Minibinder designs against a histidine phosphatase family protein

The target is a histidine phosphatase family protein from Bacilli, or possibly one domain of it.

Target sequence: MITNIYFIRHAESPFIFGKEKERPLSEKGFKDAKTIADKLSHIHFDQFISSSYNRAIQTVEPLANGAPIKLYKELREKTLKGAYKSSEEEIENAIEMSLEDHEFKLEGGETTKEVLERSIPVIESILQDETLKTVAIGTHGNIMTIIMNYYRPEIGYEFWKSTTKPDVYQCTFEGSKLKEITRI

Starting binder sequence: QELSYEERMEEMVDEFFEKNPEFEKKFMKEFNAQSPDSDLQDDADFMYLFFEMAKKEGYELEQF

Computed backbone of the complex, before any changes:
């Protein structure tokens, strides 16, 4: 059974204090979300899916074009650390380390193992559903990388660094086996 | 319903920026320069720099 999952990293969404779940796309982010919808307009999607975070939902909305979007809080971004200051370099190093050692975490954060435990059941439920041949999934950069790393271990930190906001990856599965990744 | 700690901090920051637009401009420039990727920024990084800059510029802020 062949399943195509289009993983969509959300478009640009500026930081807003206290509004991590709610923060919307920027004006540029909305334009880019519409560009994704235009690029993929020839594709029939059996289901639209997203993390429950607004920026991911808004990125998928133009593509869904009024169709329902099924939400999973399990597809939200990885929690990187607790309530303390860190540098961007420290966070990027932690992302790299967590992809090499799934038990690693900064204090107060999630491990990669914990992210997989919540997210992979969602992916597997899609892959097992014979009515879902092609789906779109709006999500986030780190968790998208973690999911792909689970199915294809050579995908890691360099993949995460290479992605943009937004970004689209068509992933072709045969059963639970990831056969092909095409960046759109 | 009672505001959470996070909601009270949000209101404090919003009110402070409204009263001090020049501080807001300086702060946002510095915050974005230190961490330009919004996905790598969090509330703790924001609040640390916020209180540090407010203190250095002579403002008195009460934590709660």
């Amino acid at each position: 059974m062949i399943t195509n999952i289009y993983f969509i990293r959300h478009a640009e969404s500026p930081f807003i204090f206290g509004k991590e779940k709610e923060r919307p796309l920027s004006e540029k982010g909305f334009k880019d979300a519409k560009t994704i919808a235009d690029k993929l307009s020839h594709i029939h999607f059996d289901q639209f899916i997203s993390s429950s975070y607004n920026r991911a939902i808004q990125t998928v909305e133009p593509l869904a074009n009024g169709a329902p979007i099924k939400l999973y809080k399990e597809l939200r971004e990885k929690t990187l650390k607790g309530a303390y200051k860190s540098s961007e370099e420290e966070i990027e190093n932690a992302i790299e380390m967590s992809l090499e050692d799934h038990e690693f975490k900064l204090e107060g954060g999630e491990t990669t193992k914990e992210v997989l435990e919540r997210s992979i059941p969602v992916i597997e439920s899609i892959l097992q559903d014979e009515t879902l041949k092609t789906v779109a999934i709006g999500t986030h950069g780190n968790i998208m990388t973690i999911i792909m790393n689970y199915y294809r271990p050579e995908i890691g930190y360099e993949f995460w660094k290479s992605t943009t906001k937004p970004d689209v990856y068509q992933c072709t599965f045969e059963g639970s086996k990831l056969k092909e990744i095409t960046r759109i | 319903q009672e505001l959470s700690y996070e909601e009270r901090m949000e209101e404090m920051v919003d009110e402070f920026f409204e009263k001090n637009p020049e501080f807001e401009k300086k702060f946002m420039k510095e915050f974005n320069a230190q961490s330009p990727d919004s996905d790598l920024q969090d509330d703790a990084d924001f609040m640390y720099l916020f209180f540090e800059m407010a203190k250095k510029e002579g403002y008195e802020l009460e934590q709660f």

All structures and outcomes here are predictions, and none rests on a binding measurement.

The first design changes binder residues D39->Y and F46->W. D39, in a loop, forms salt bridges with target R9, R23 and K165 and a hydrogen bond with H10, while F46 in helix 3 rests on target F15 and F17. This is expected to be a much weaker binder than the start, which is retained. The binder can no longer be placed reliably. Losing a negative charge in a basic site is a plausible cause, though the bulkier W46 may contribute.

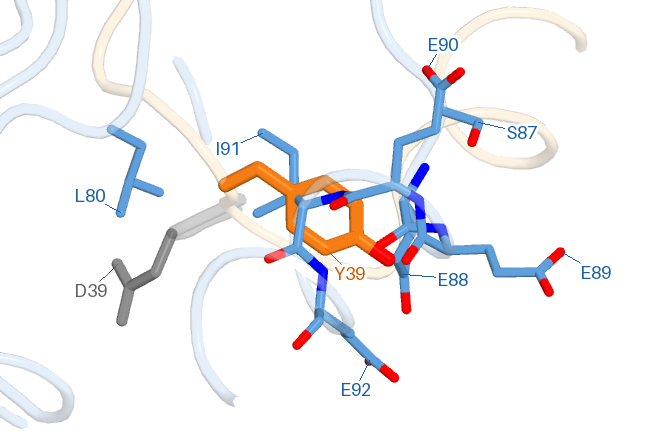
D39->Y overlaid on the earlier pose near target L80, E88 and I91, with the old side chain gray, the new one orange and target residues blue. The close-ups each come from a single predicted structure, whose polar contacts are dashed; the description keeps to bonds found in a majority of the models.

L40->H and F46->M alter the loop leucine lying against target E88, I91, E92 and W160, and the ring on target F15 and F17. The pair comes out behind in the prediction and is dropped. M46 keeps both partners, but H40 finds no lasting contact and the binder shifts. Polar histidine probably suits this partly hydrophobic patch less well.

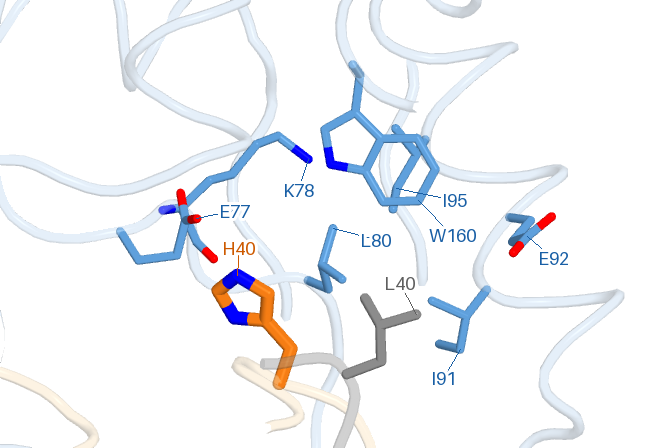
L40->H with target I91, E92, I95 and W160.

Next come S35->Y and D42->T, both in the loop. S35 hydrogen-bonds to target E88, and D42 forms a salt bridge with target K81. The design comes out ahead in the prediction, and both changes are kept. Y35 lies over target S87 and E88 and hydrogen-bonds to the S86 backbone, while T42 rests against K81. Binder P36 and D37 also gain contact with target E88, so broader loop packing may outweigh the lost charge pair.

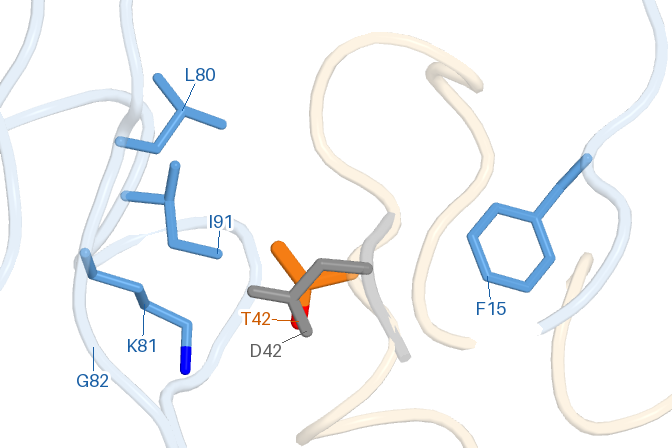
D42->T with target F15, L80 and K81.

M9->Q changes a helix 1 residue touching target F17, and F27->V a helix 2 residue with no regular target contact. The result is expected to be a stronger binder and becomes the best design so far. Q9 still touches F17 and V27 stays off the interface, so the contacts do not explain the gain.

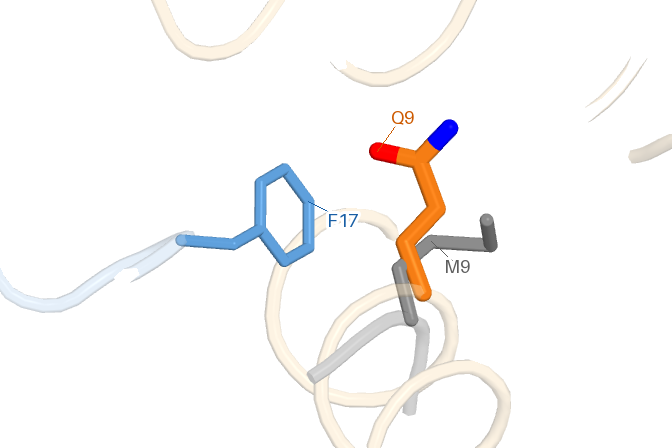
M9->Q beside target F17.

T42->G removes the side chain resting on target K81, while M47->Q replaces a helix 3 methionine on target F17. In the prediction this design falls far behind, and it is set aside. Q47 still meets F17, but G42 only grazes target F15, and binder Y35 loses its hold on target S86 through E88. Glycine may loosen the loop, and glutamine may be a poorer partner for an aromatic ring.

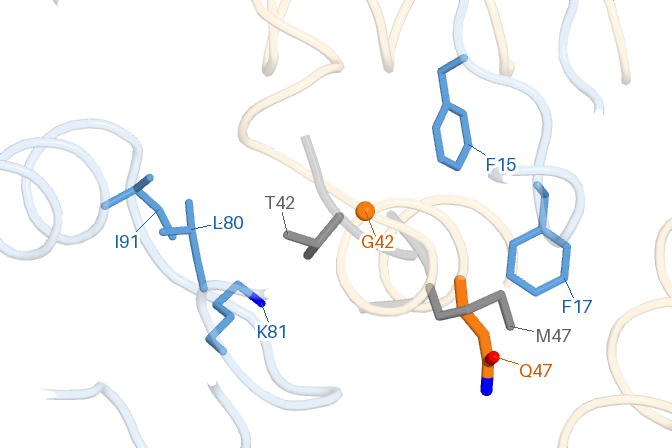
T42->G and M47->Q with target F15, F17 and K81.

Y35->K and Y48->E put charges in place of the tyrosine covering target S86 through E88 and the helix 3 tyrosine on target Y84 and K85. A weaker binder is expected, and neither change is kept. E48 makes a salt bridge with K85, but K35 settles on nothing. The new charge pair apparently does not repay the lost ring packing.

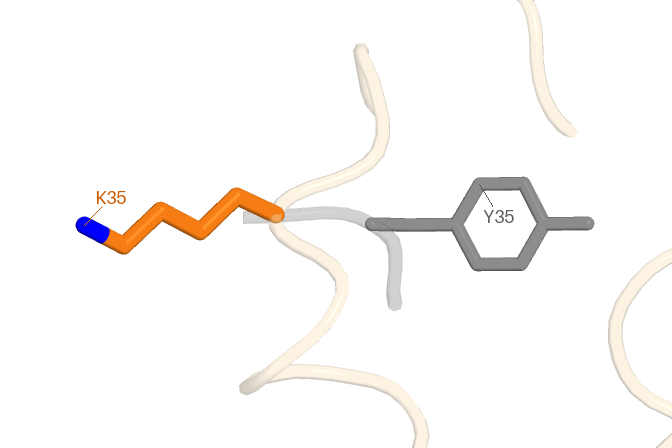
Y35->K, with the old binder overlaid on the new pose and no target residue near enough to draw.

Another design combines D39->E, L40->K, D43->N and F46->Y. D39 pairs with target R9 and K165, L40 sits on the target patch around I91, D43 touches target F17 and the G18 backbone, and F46 lies on target F15 and F17. It comes out far behind in the prediction and is discarded. N43 and Y46 keep their partners. K40 gains salt bridges with target E88 and E92 but leaves W160, and E39 loses K165. The loop may fit longer charged side chains poorly here, though no single change can be blamed.

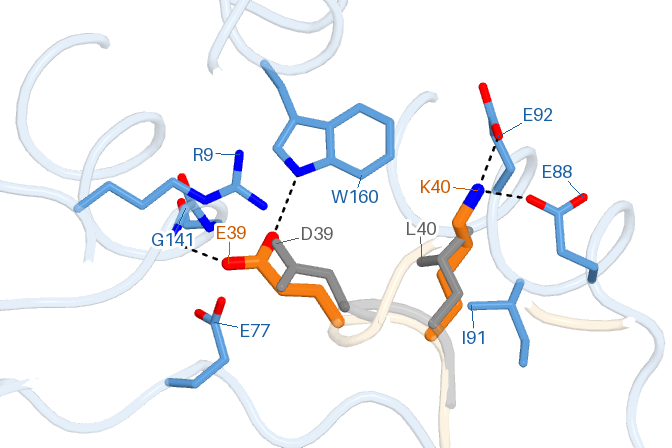
D39->E and L40->K with target R9, E77, E88, E92 and W160.

Y35->S and T42->D restore the starting residues at the positions contacting target S86 through E88 and K81. This is expected to be a weaker binder than the best design so far, so Y35 and T42 stay. The hydrogen bond to E88 and salt bridge to K81 return, but binder P36 and D37 let go of E88. That again suggests the value of broad loop packing, without separating the two positions.

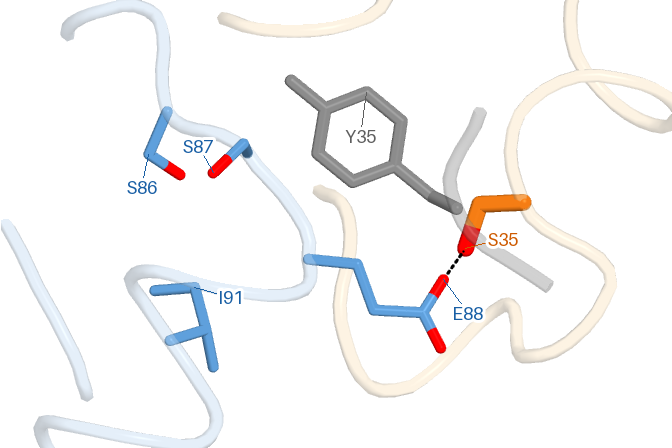
Y35->S with target S86, S87 and E88.

Q41->I changes a loop residue on target F15, and Y48->F removes the hydroxyl from the ring on target Y84 and K85. The prediction puts the pair far behind, and it is not carried forward. Both new residues keep those contacts, but binder Y35 comes off target S87 and E88, and binder S38 switches partners. Branched isoleucine may distort the loop, although its effect is not isolated.

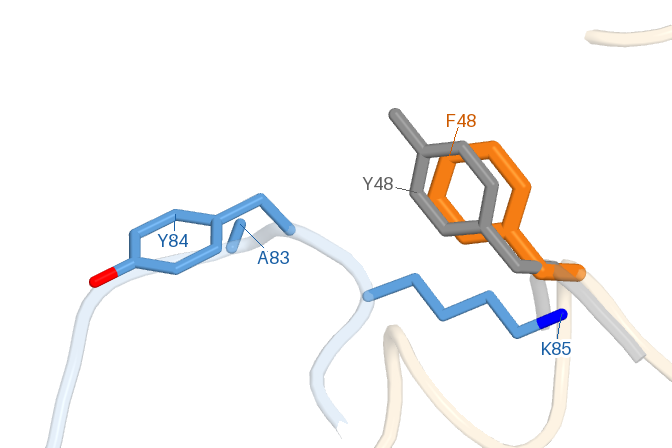
Y48->F with target A83, Y84 and K85.

Y5->R, at a helix 1 position off the interface, comes with Y35->I at the contact with target S86 through E88. The design is expected to be a weaker binder and is dropped. R5 makes no lasting contact, and I35 only brushes E88. Hydrophobicity alone seems insufficient at position 35, where tyrosine offers reach and a hydrogen bond.

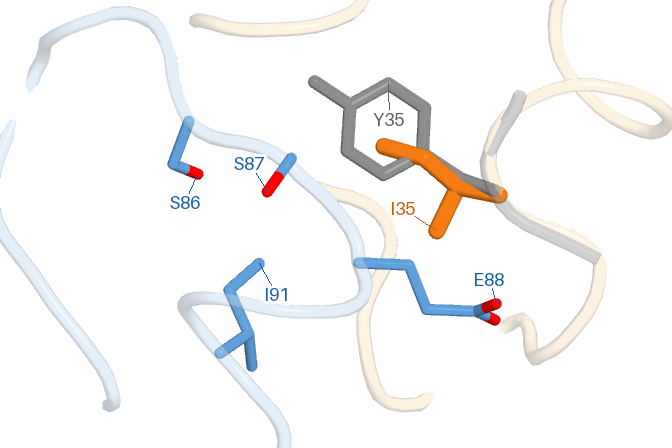
Y35->I with target S86, S87, E88 and I91.

Y35->I is then paired with D45->T. Y35 covers target S86 through E88, and D45 in helix 3 links target K81, by a salt bridge, with the S86 backbone. A much weaker binder is expected, and both changes are left out. I35 makes only glancing contact, while T45 retains just a hydrogen bond to K81. The larger loss than in the previous design suggests that the D45 carboxylate matters.

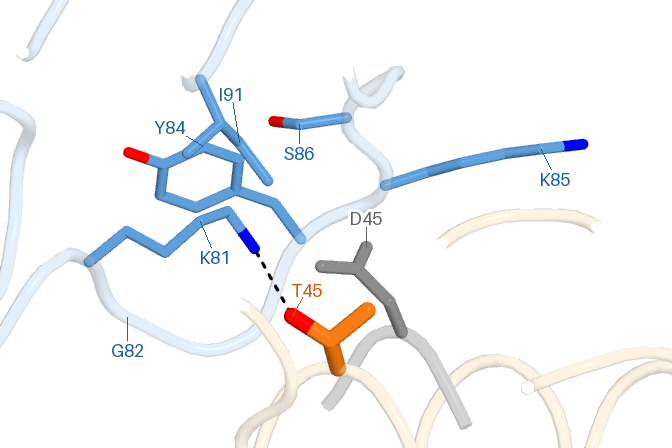
D45->T with target K81, Y84 and S86.

M47->Y and Y48->Q change helix 3 neighbors, the first on target F17 and the second on target Y84 and K85. They come out behind in the prediction and are not kept. Y47 stays on F17, Q48 reaches only K85, and binder E52 gains a salt bridge with that lysine. Either added bulk at 47 or reduced packing at 48 could be responsible.

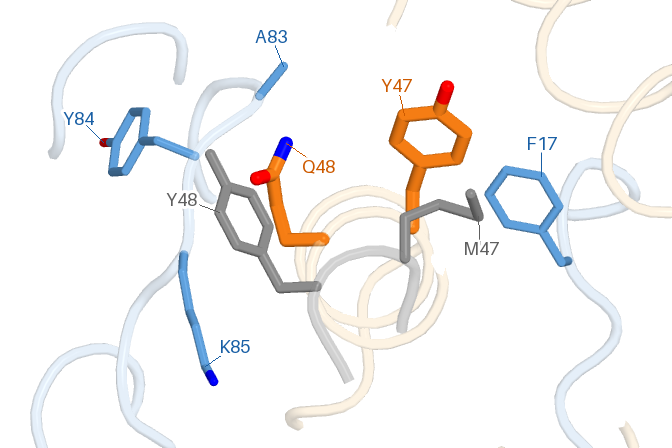
M47->Y and Y48->Q with target F17, Y84 and K85.

E10->L replaces a helix 1 glutamate that touches target F17 and G18 and pairs with K19, while Y48->V shrinks the residue on target Y84 and K85. This design lands far behind in the prediction and is abandoned. V48 keeps both partners, but L10 touches only F17. Reduced coverage of G18 and K19 may matter, as may valine's poor fit in helices.

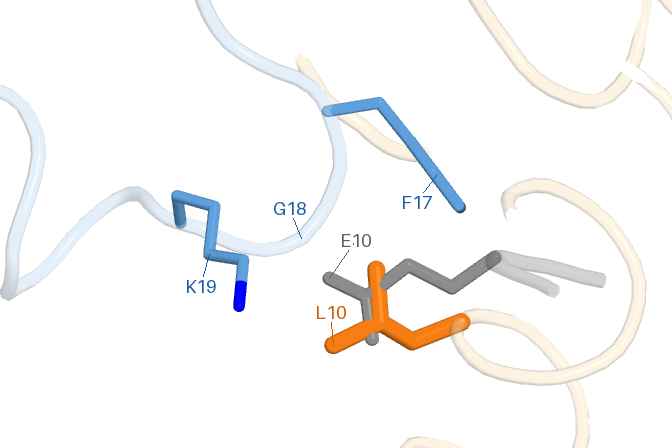
E10->L with target F17, G18 and K19.

S38->P and Q41->P place prolines in the loop, where S38 hydrogen-bonds to target K165 and Q41 touches target F15. The design is expected to be a stronger binder, and both are carried forward. P38 sits against target P14 and F15, and P41 stays on F15. Binder D39 regains target H10 and R23 and is no longer close to the like-charged E77. The prolines probably stiffen the loop in a shape that positions this aspartate well.

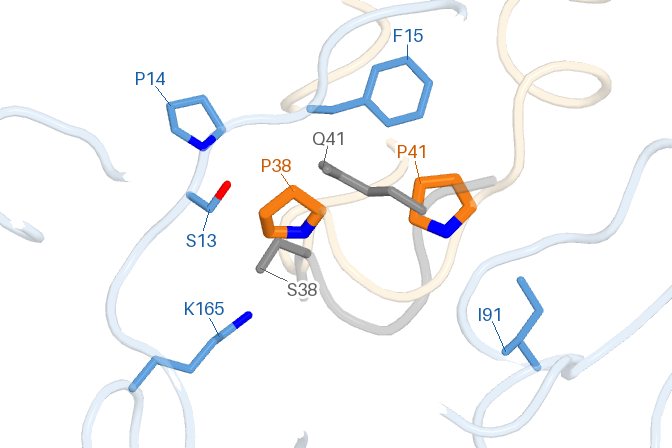
S38->P and Q41->P with target P14, F15 and K165.

Y5->R, E6->L, E10->M and F31->L come together. Y5 and E6 have no regular target contact, E10 spans target F17 through K19, and F31 in helix 2 touches target F15. The set comes out ahead in the prediction and becomes the best design so far. L6 now reaches F17 and G18, and M10 covers F17 through K19 without a salt bridge. L31 keeps F15, and R5 stays off the target. Added nonpolar packing from helix 1 is the likely reason, though the credit cannot be divided.

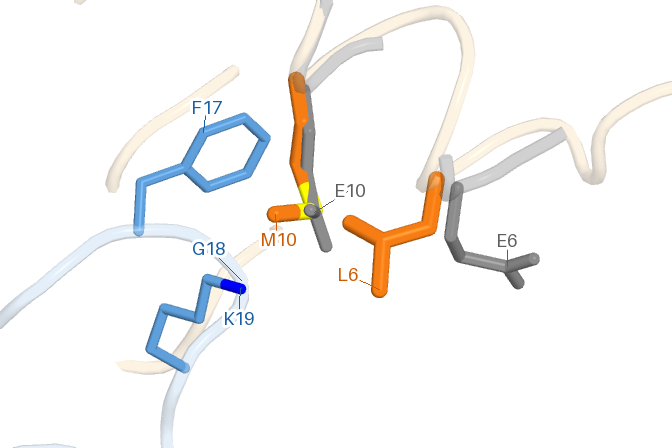
E6->L and E10->M with target F17, G18 and K19.

In the design with E24->Q, D37->N, Y48->S and E57->D, the old E24 and E57 are off the interface. D37 pairs with target K165 and bonds through its backbone to target E88, and Y48 now touches only target K85. The prediction is about level, so the changes are not adopted. N37 keeps the backbone bond and hydrogen-bonds to K165, S48 still meets K85, and binder E52 adds a salt bridge there. Neither the charge at 37 nor the ring at 48 appears essential in this setting.

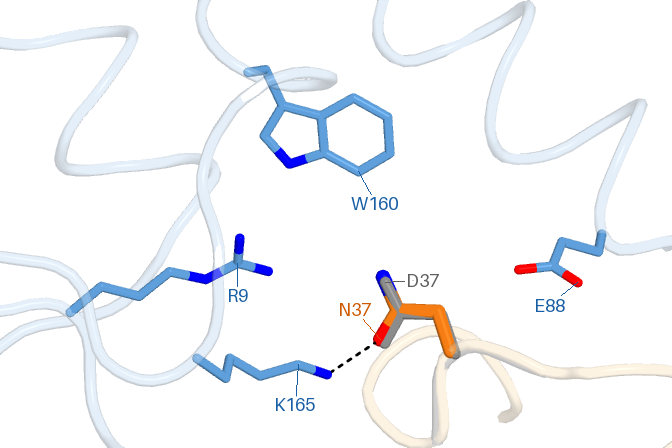
D37->N with target R9, E88, W160 and K165.

The best design overall carries Y5->R, E6->L, M9->Q, E10->M, F27->V, F31->L, S35->Y, S38->P, Q41->P and D42->T. It is expected to be a much stronger binder than the start, and its interface is predicted with confidence.

Final binder sequence: QELSRLERQMEMVDEFFEKNPEFEKKVMKELNAQYPDPDLPTDADFMYLFFEMAKKEGYELEQF

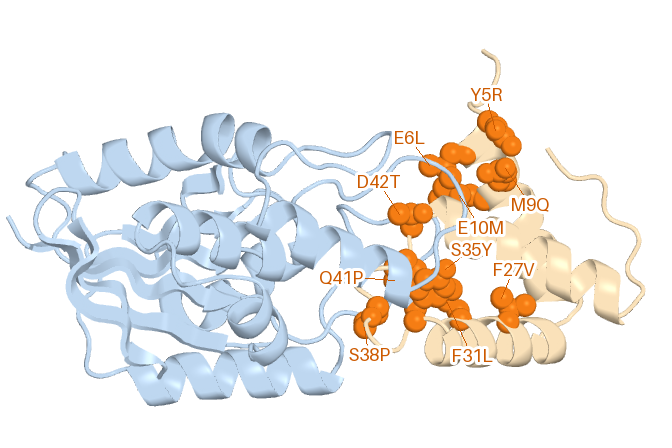
The final complex, with the target pale blue, the binder pale orange and side chains that differ from the start as orange spheres.

Against this target, the predictions favor a firm binder loop with tyrosine at 35 along target S86 through E88, prolines at 38 and 41 against target F15, and threonine at 42 on target K81. They favor aspartate at 39 for the basic site around target R23 and K165, leucine at 40 for the patch around target I91, and aspartate at 45 for target K81 and the S86 backbone. Target F15 and F17 are best covered by nonpolar side chains, here binder L6, M10, L31, F46 and M47.

The predictions disfavor designs that remove the ring at 35, put glycine at 42 or isoleucine at 41, replace the aspartate at 39 or 45, or make 40 polar. They also tend to disfavor trading packing for new salt bridges. Because every design combines changes, these preferences for single positions remain inferences.